# Fitting an antibody to a response regulator receiver protein

This site posed a problem of mixed chemistry: acidic and basic side chains lay among glycine, proline and other nonpolar residues. A binder had to cover the nonpolar surface without leaving buried charges unpaired. The target was a response regulator receiver protein from Chitinophaga, possibly a single domain of it, and the binder was an antibody Fv. All structures and binding effects here, however plausible, were computed rather than measured.

Target sequence: MQKPLLLLIKDTTREKIENEEILYATVEKHYTKIVLINDRNFIVRTSLRRFEKRLPPNLFIRIHKNYIVCLRHIRYVDTVVTMKNGEPLPISKEFKESFLSNFDII

Starting Fv: VH: EVQLQQSGPELVKPGASVKMSCKASGYTFTNYLVHWVKQKPGQGLEWIGFIYAKFDYIKYNEKFKGKATLTSDKSSSTAYMELSSLTSKDSAVYYCARHNIYYGKIDYWGQGTTLTVSS VL: DVLMTQTPLSLPVSLGDQASISCRSSQSLLDNDGISLLEWYLQKPGQSPKLLIYKASKRFSGVPDRFSGSGSGTDFTLKISRVEAEDLGVYYCFQFLFLPFTFGGGTKLEIK

In silico complex, binder last:
């Protein structure tokens, strides 16, 4: 059962983040950067692969070795995945088939 | 301070090409999209396209495909727009503008580059 | 393309008046979170556009609180509660949801 996150924001204080607030997550050096829909982001000392395992698989999908996106917050898809903030993110060939399988394509 | 510094005015003859620049400072250039917008004298604004330097991803308004070419140079934090086969209809002020992906808005604009195509 | 229709084209006012500018889109600008992706800009003579309002109603940093945006979906309004000389210029709405992104035709705010 997937749970909300508690993310460290300062010293010992953690903030509760609902999974649906997450726009996408990405690699930043030895950290994972979590970008939210509410104009905030966090840096967490974990790998993207480890972070992925904490997310609901029905809401989040890997599109690239460096990107996990929230399916709910995709605006449109062509050669890239454009998120609701307008940011185009790359889909690698390795992940493209799995990504597209999450949609009923007409 | 976020700043977009555009190249100076251009006076060119019909049929020529021109390449104008937009130098970014005060932020990490590759983390933001740069939009280009046209404004003819006494008229409104028209979206040309954007470039995302992080992935060299470019999107054009169909009306400007073949007319405008967007490029960037990551090392100088500069976006470029080249306009080809110039006519008097291309005389306008051209703006670059930053897309703040963290807030989902276009927040800062360059000062504009005036292009005059003489007959 | 999404058509953005602004009214009026010209709005003469006296300083201190309230001003109201309308923008209508040919398609709903709501995303599936209920956020309208509409922006308002002011372009003063000889200057580049400056962002006033984003997401239909949120004031950009440094914008005076006499500016307010309202509306959702297809109908949007920018209000200025007390017009000052520095508010004169051309106001544009801009939709930021559908490609190609499109601007309204502009509304010139000018002194009577």
């Amino acid at each position: 059962m997937q749970k909300p996150l508690l993310l460290l924001i300062k010293d010992t204080t953690r903030e509760k983040i609902e999974n649906e607030e997450i726009l996408y997550a990405t690699v930043e050096k030895h950290y994972t950067k979590i970008v939210l829909i509410n104009d905030r982001n966090f840096i967490v000392r974990t790998s993207l692969r480890r972070f992925e395992k904490r997310l609901p698989p029905n809401l989040f999908i890997r599109i690239h070795k460096n990107y996990i996106v929230c399916l709910r917050h995709i605006r449109y898809v062509d050669t890239v995945v454009t998120m609701k903030n307008g940011e185009p993110l790359p889909i690698s060939k390795e992940f493209k088939e799995s990504f597209l399988s999450n949609f009923d394509i007409i | 301070e976020v700043q977009l510094q555009q190249s100076g005015p251009e006076l060119v003859k019909p049929g020529a090409s021109v390449k104008m620049s937009c130098k970014a400072s005060g932020y990490t250039f590759t983390n933001y999209l740069v939009h280009w917008v046209k404004q003819k004298p006494g008229q409104g604004l028209e979206w040309i396209g954007f470039i995302y330097a992080k992935f060299d991803y470019i999107k054009y308004n169909e009306k400007f495909k073949g007319k405008a070419t967007l490029t960037s140079d990551k090392s100088s934090s500069t976006a470029y727009m080249e306009l080809s086969s110039l006519t008097s209809k291309d005389s306008a002020v051209y703006y670059c503008a930053r897309h703040n992906i963290y807030y989902g808005k276009i927040d800062y604009w360059g000062q504009g580059t005036t292009l005059t195509v003489s007959s | 393309d999404v058509l953005m229709t602004q009214t009026p084209l010209s709005l003469p006012v006296s300083l201190g008046d309230q001003a109201s500018i309308s923008c209508r889109s040919s398609q709903s600008l709501l995303d599936n979170d209920g956020i309208s992706l509409l922006e308002w800009y002011l372009q003063k003579p000889g200057q580049s556009p400056k962002l006033l309002i984003y997401k239909a109603s949120k004031r950009f940093s440094g914008v005076p609180d006499r500016f307010s945006g309202s509306g959702s979906g297809t109908d949007f309004t920018l209000k200025i509660s007390r017009v000052e000389a520095e508010d004169l210029g051309v106001y544009y709405c801009f939709q930021f949801l559908f490609l190609p992104f499109t601007f309204g035709g502009g509304t010139k705010l000018e002194i009577k």

HC and LC mark the antibody's heavy and light chains, each numbered sequentially. Every candidate was built on, and compared with, the best design so far, called the parent.

## CDR-H3 and the target's prolines

The predicted consequence of HC I101F was strengthened binding. In CDR-H3, the isoleucine had packed against target E87 and made a backbone hydrogen bond to N85. Phenylalanine gave up that bond but lay across target N85, G86, E87 and P88. Glycine leaves the backbone exposed, so a flat ring probably suited this stretch. HC Y102 also gained contact with target D39, while HC Y52 lost its hold on E87. This candidate became the parent.

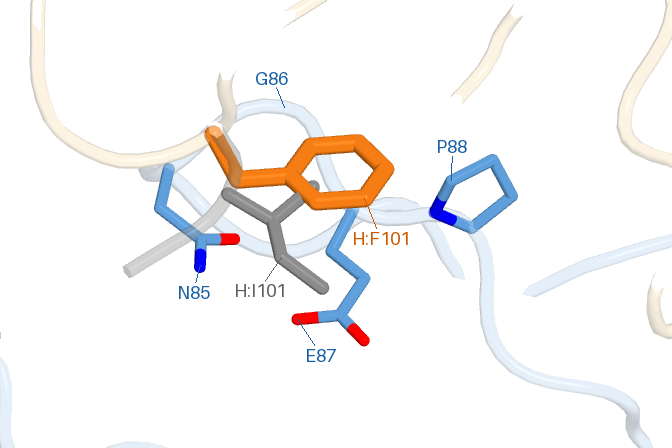
HC I101F beside target N85, G86, E87 and P88, with the old side chain gray, the new one orange and target residues blue. Throughout, dashed lines are the polar contacts of just the one model drawn; the text counts only contacts that most of the models share.

HC F55I/Y102P/K105R appeared to have no real effect on predicted binding. In CDR-H2, HC F55 had touched target Y67 and P90, whereas isoleucine rested on P88, L89 and P90. HC P102 kept the contact with target D39. HC R105 lost the lysine's hydrogen bond to the target N85 backbone, but also its unfavorable closeness to R75. Gains and losses may have cancelled, and the parent stayed.

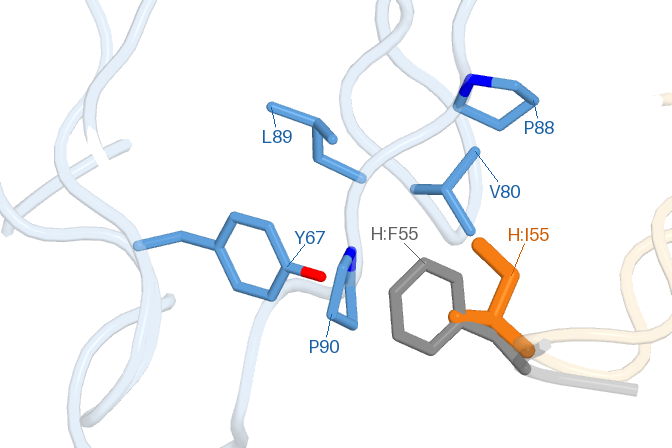
HC F55I with target Y67, V80, P88, L89 and P90.

## The charged rim and CDR-H2

The modelled interaction between the target and the HC Y102K/LC D33Q variant suffered. HC Y102 had packed against target D39, and LC D33, in CDR-L1, had formed a salt bridge with target K84. Glutamine lacks the charge for that bridge, a plausible cost, but the candidate could not be placed reliably and its contacts remained unknown. It was dropped.

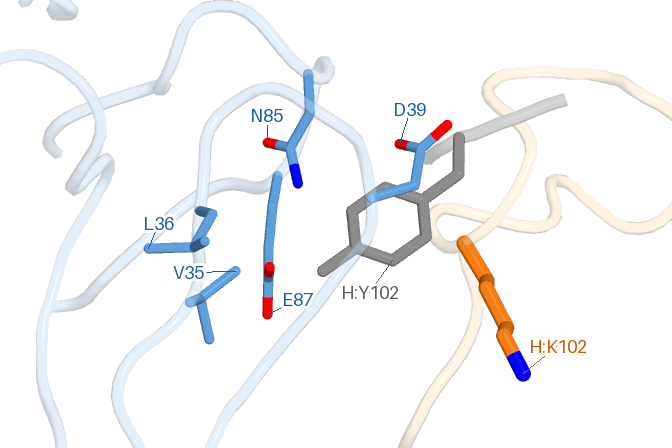
HC Y102K with target V35, L36, D39, N85 and E87.

Our model suggested that HC F55M/LC D31L left recognition of the target about the same. The flexible methionine traded target Y67 for V80, P88 and L89 while keeping P90. LC L31 reached target K84, where aspartate had had no steady partner, and HC F101 lost touch with N85. HC position 55 seemed to accept several nonpolar shapes. The parent was retained.

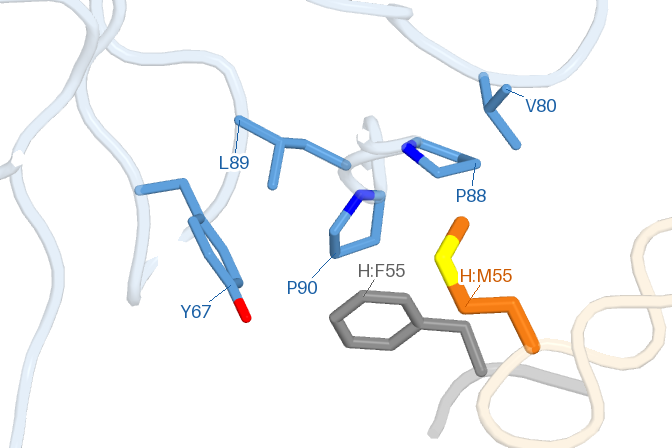
HC F55M with target Y67, V80, P88, L89 and P90.

For HC Y57R/Y102F/LC F101V, the predicted consequence was greatly weakened binding, and the candidate was discarded. HC Y57 had done two jobs, hydrogen bonding to target D78 and covering V80 and P88. HC Y102 had met target D39, while LC F101 had only grazed Y76. No dependable pose emerged. Arginine might pair with an aspartate but would be a poor substitute for a ring on nonpolar surface, although the other changes could also have been responsible.

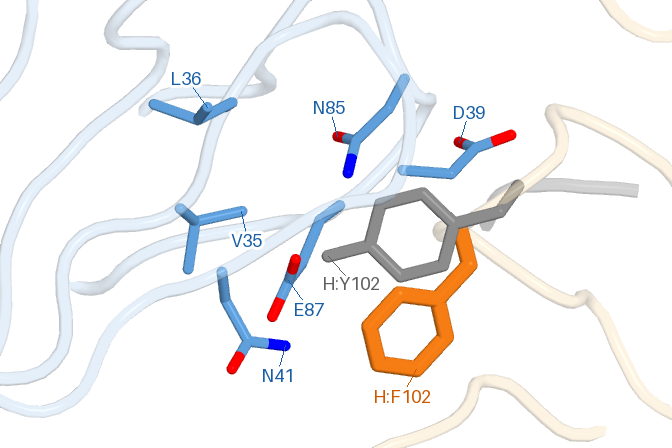
HC Y102F, laid onto the earlier design's pose, with target V35, L36, D39, N41, N85 and E87.

## Around target P88 and Y76

HC L33I/F101N appeared to impair predicted binding severely. Both original residues had rested on target P88, HC L33 from CDR-H1 and HC F101 as part of its broad contact. A differently branched side chain and a small polar amide may have left the proline poorly covered, though the candidate's position on the target was uncertain. Neither change was kept.

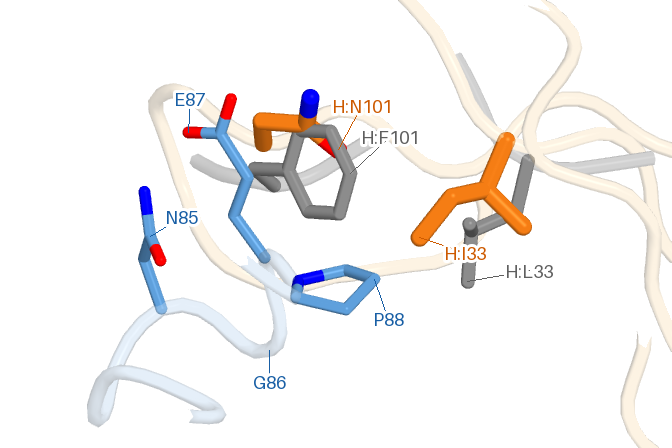
HC F101N and L33I with target N85, G86, E87 and P88.

The computed interaction with the HC Y102D/LC L99Y variant benefited, making it the new parent. In CDR-L3, tyrosine took over leucine's packing against target Y76, now ring against ring. LC L97 gained a backbone hydrogen bond to Y76, and HC Y52 recovered its bond and packing with target E87. HC D102 still touched target D39 but put like charges together, so the gain may have come despite that change.

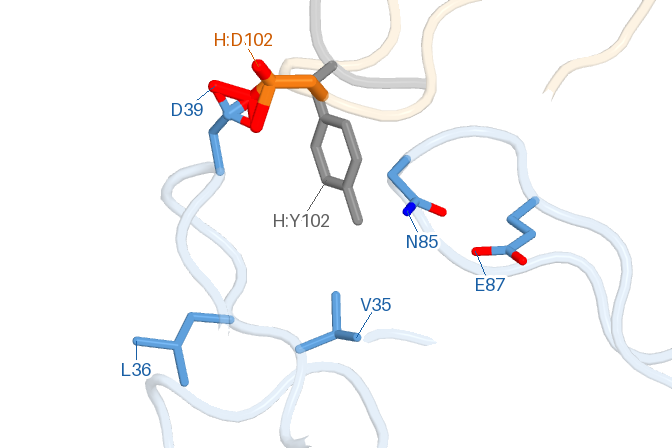
HC Y102D with target V35, L36, D39, N85 and E87.

Our model suggested that HC Y57L/F101Y/LC Y99I strongly hindered recognition. It removed the HC Y57 hydroxyl that had bonded to target D78, added a hydroxyl to the ring over G86 and P88, and took away the aromatic partner of Y76. With three contact sites disturbed and no trustworthy pose, no single cause could be assigned. The parent stayed.

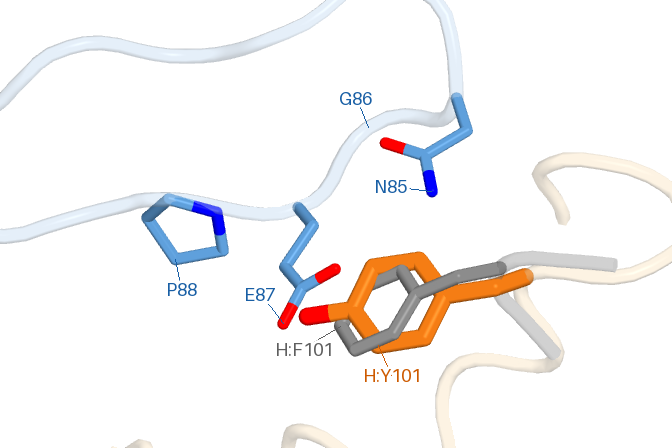
HC F101Y with target N85, G86, E87 and P88.

The expected consequence of HC L33G/F101S was much weaker binding, and it too was set aside. Glycine and serine offered little to replace the leucine and phenylalanine that had covered target P88. The complex could not be modelled with confidence, but the outcome again suggested a need for nonpolar bulk here.

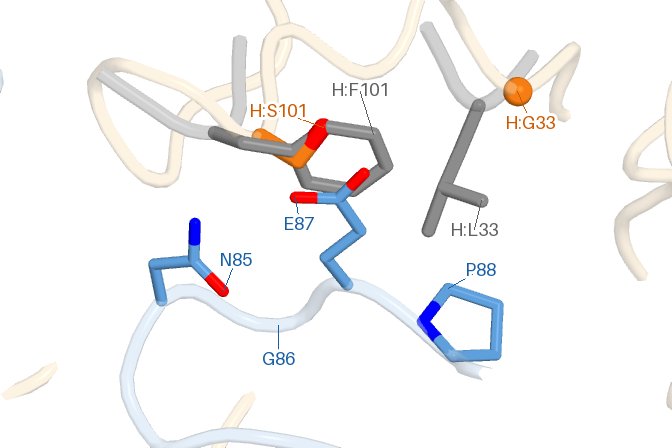
HC F101S and L33G with target N85, G86, E87 and P88.

## Polar contacts from both chains

HC Y52L/LC D31E/L97I appeared to impair binding in the prediction. HC L52 still touched target P88 but lost tyrosine's hydrogen bond and packing with E87. LC E31 preserved a salt bridge to target R75 that D31 made in this parent, and LC I97 kept leucine's contacts with R75 and Y76. Elsewhere, HC Y57 gained packing on target D78, but HC F55 left Y67 and the bridge from LC D33 to K84 disappeared. The lost polar pairings were a likely cost, and the changes were dropped.

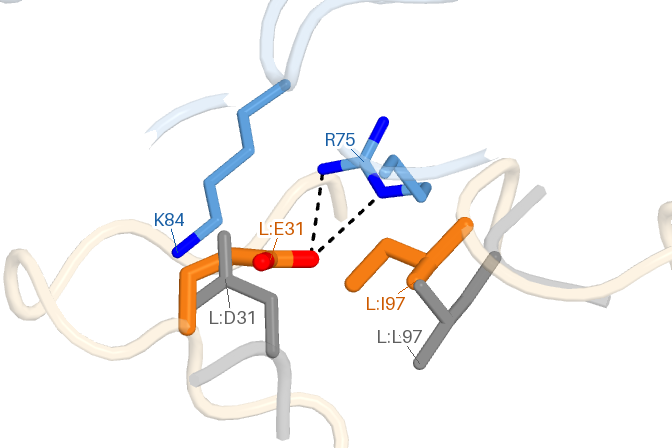
LC L97I and D31E with target R75 and K84.

The predicted interaction between the target and the HC F55I/D102S/LC L30A variant benefited. HC I55 again exchanged target Y67 for P88 and L89, while LC position 30 had no steady contact before or after. HC S102 stayed against target D39 without the repelling charge. Since HC F55I had earlier been part of a neutral candidate, charge relief was the likeliest explanation, though it was not isolated. All three changes were carried forward.

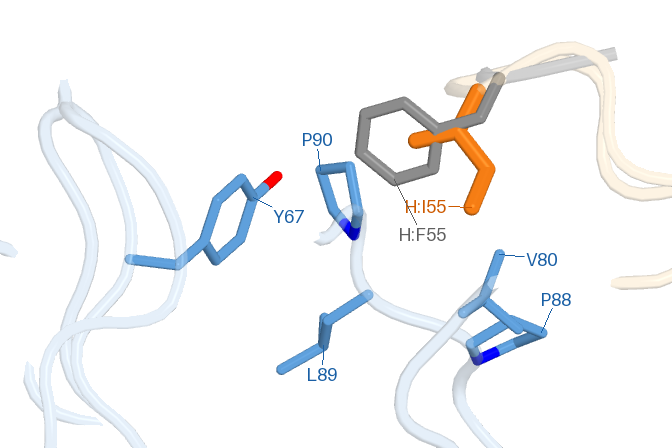
HC F55I with target Y67, V80, P88, L89 and P90.

## CDR-H3 between target D39 and G86

Our model suggested that HC F101Y/Y103V/LC D33N greatly hindered recognition. HC Y101 hydrogen bonded to target E87 but no longer covered G86 or P88. HC V103 scarcely reached target D39, which tyrosine had held by packing and a backbone hydrogen bond. LC N33 lost the bridge to target K84. New contacts, from LC N32 to target K84 and LC K55 to D39, evidently did not compensate, and the parent stayed.

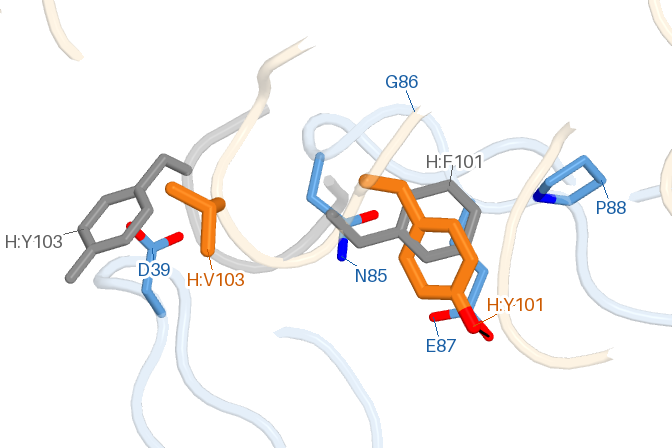
HC F101Y and Y103V with target D39, N85, G86, E87 and P88.

The modelled consequence of HC F50W/Y103K/LC L97Y was sharply weakened binding. The larger HC W50 lost phenylalanine's packing on target P88 and only brushed G86. HC K103, despite its complementary charge, hardly met target D39. LC Y97 kept leucine's contacts, and LC D31 and N32 gained contacts with target K84 and R72, respectively. The heavy-chain losses probably dominated, and the candidate was rejected.

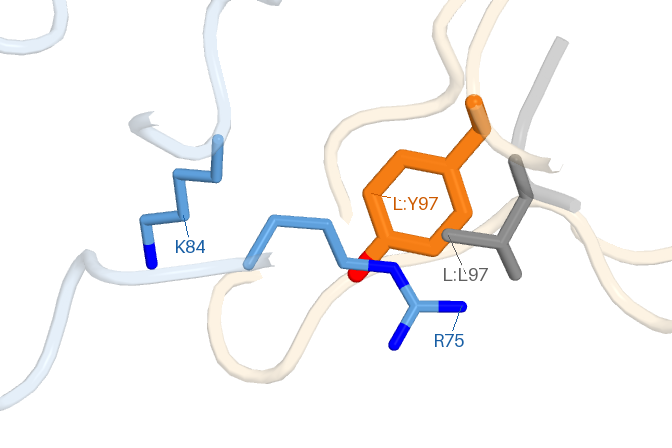
LC L97Y with target R75 and K84.

HC H99L/F101H/S102R appeared to impair computed binding and was not kept. HC L99 lost histidine's faint contact with target N85 and G86. HC H101 touched target E87 and made a backbone bond to N85, but left G86 and P88. HC R102 added a salt bridge and a hydrogen bond to target D39. Such exposed pairings compete with water, and may not have repaid the lost packing.

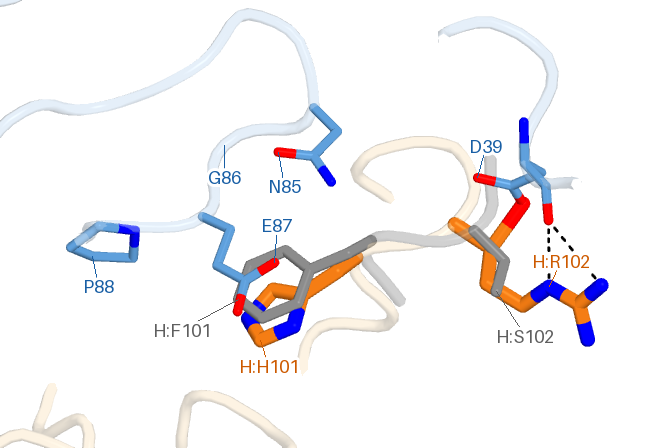
HC F101H and S102R with target D39, N85, G86, E87 and P88.

The predicted interaction with the HC V34T/H99F/LC F98H variant benefited. HC F99 packed against target G86, which histidine had only skimmed, and HC S102 gained a hydrogen bond to target D39. HC position 34 remained without steady contact, and LC position 98 still only grazed target Y76. A second ring over the glycine plausibly helped, although it was never tried alone. These changes were kept.

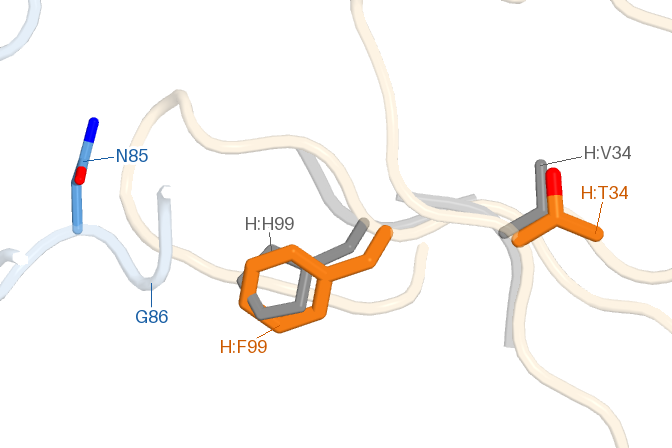
HC H99F and V34T with target N85 and G86.

## What the target asked of a binder

That last candidate was the best overall, carrying HC V34T/F55I/H99F/I101F/Y102S and LC L30A/F98H/L99Y. It was predicted to bind far better than the start, with moderate confidence in its interface.

Final Fv: VH: EVQLQQSGPELVKPGASVKMSCKASGYTFTNYLTHWVKQKPGQGLEWIGFIYAKIDYIKYNEKFKGKATLTSDKSSSTAYMELSSLTSKDSAVYYCARFNFSYGKIDYWGQGTTLTVSS VL: DVLMTQTPLSLPVSLGDQASISCRSSQSLADNDGISLLEWYLQKPGQSPKLLIYKASKRFSGVPDRFSGSGSGTDFTLKISRVEAEDLGVYYCFQFLHYPFTFGGGTKLEIK

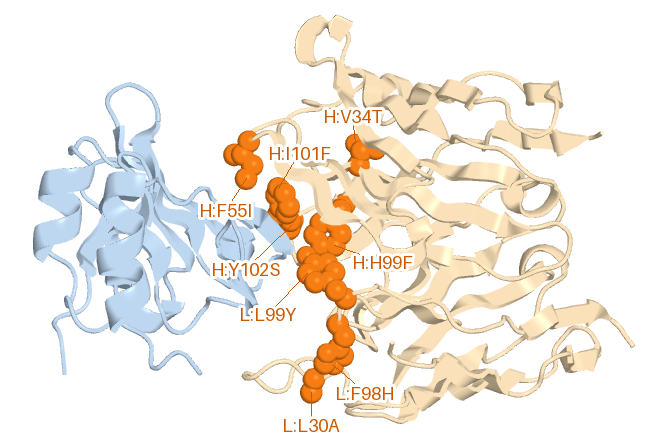
The final complex, with the target pale blue, the binder pale orange and side chains that differ from the start as orange spheres.

The predictions favored nonpolar cover for the target's G86–P90 stretch: phenylalanines at HC 99 and 101 over G86, HC L33 and F50 against P88, and a more tolerant nonpolar position at HC 55. Only HC I101F was tested alone, so the other preferences were inferences.

Around this patch, they favored tyrosines that both packed and hydrogen bonded, HC Y52 with target E87 and HC Y57 with D78, which also paired with HC K59. Target D39 was best served by a small, neutral serine at HC 102 and the ring of HC Y103. On the light chain, the favored design set acidic D31 and D33 against target R75 and K84, L97 on R75, and aromatic Y99 on Y76.

The modelled results argued against smaller or more polar residues at HC 101, removing the tyrosines at HC 52, 57 or 103, and neutralizing LC D33. They also cautioned against adding positive charge simply because target D39 or D78 lay nearby, since every candidate with a new lysine or arginine at HC 57, 102 or 103 fared worse.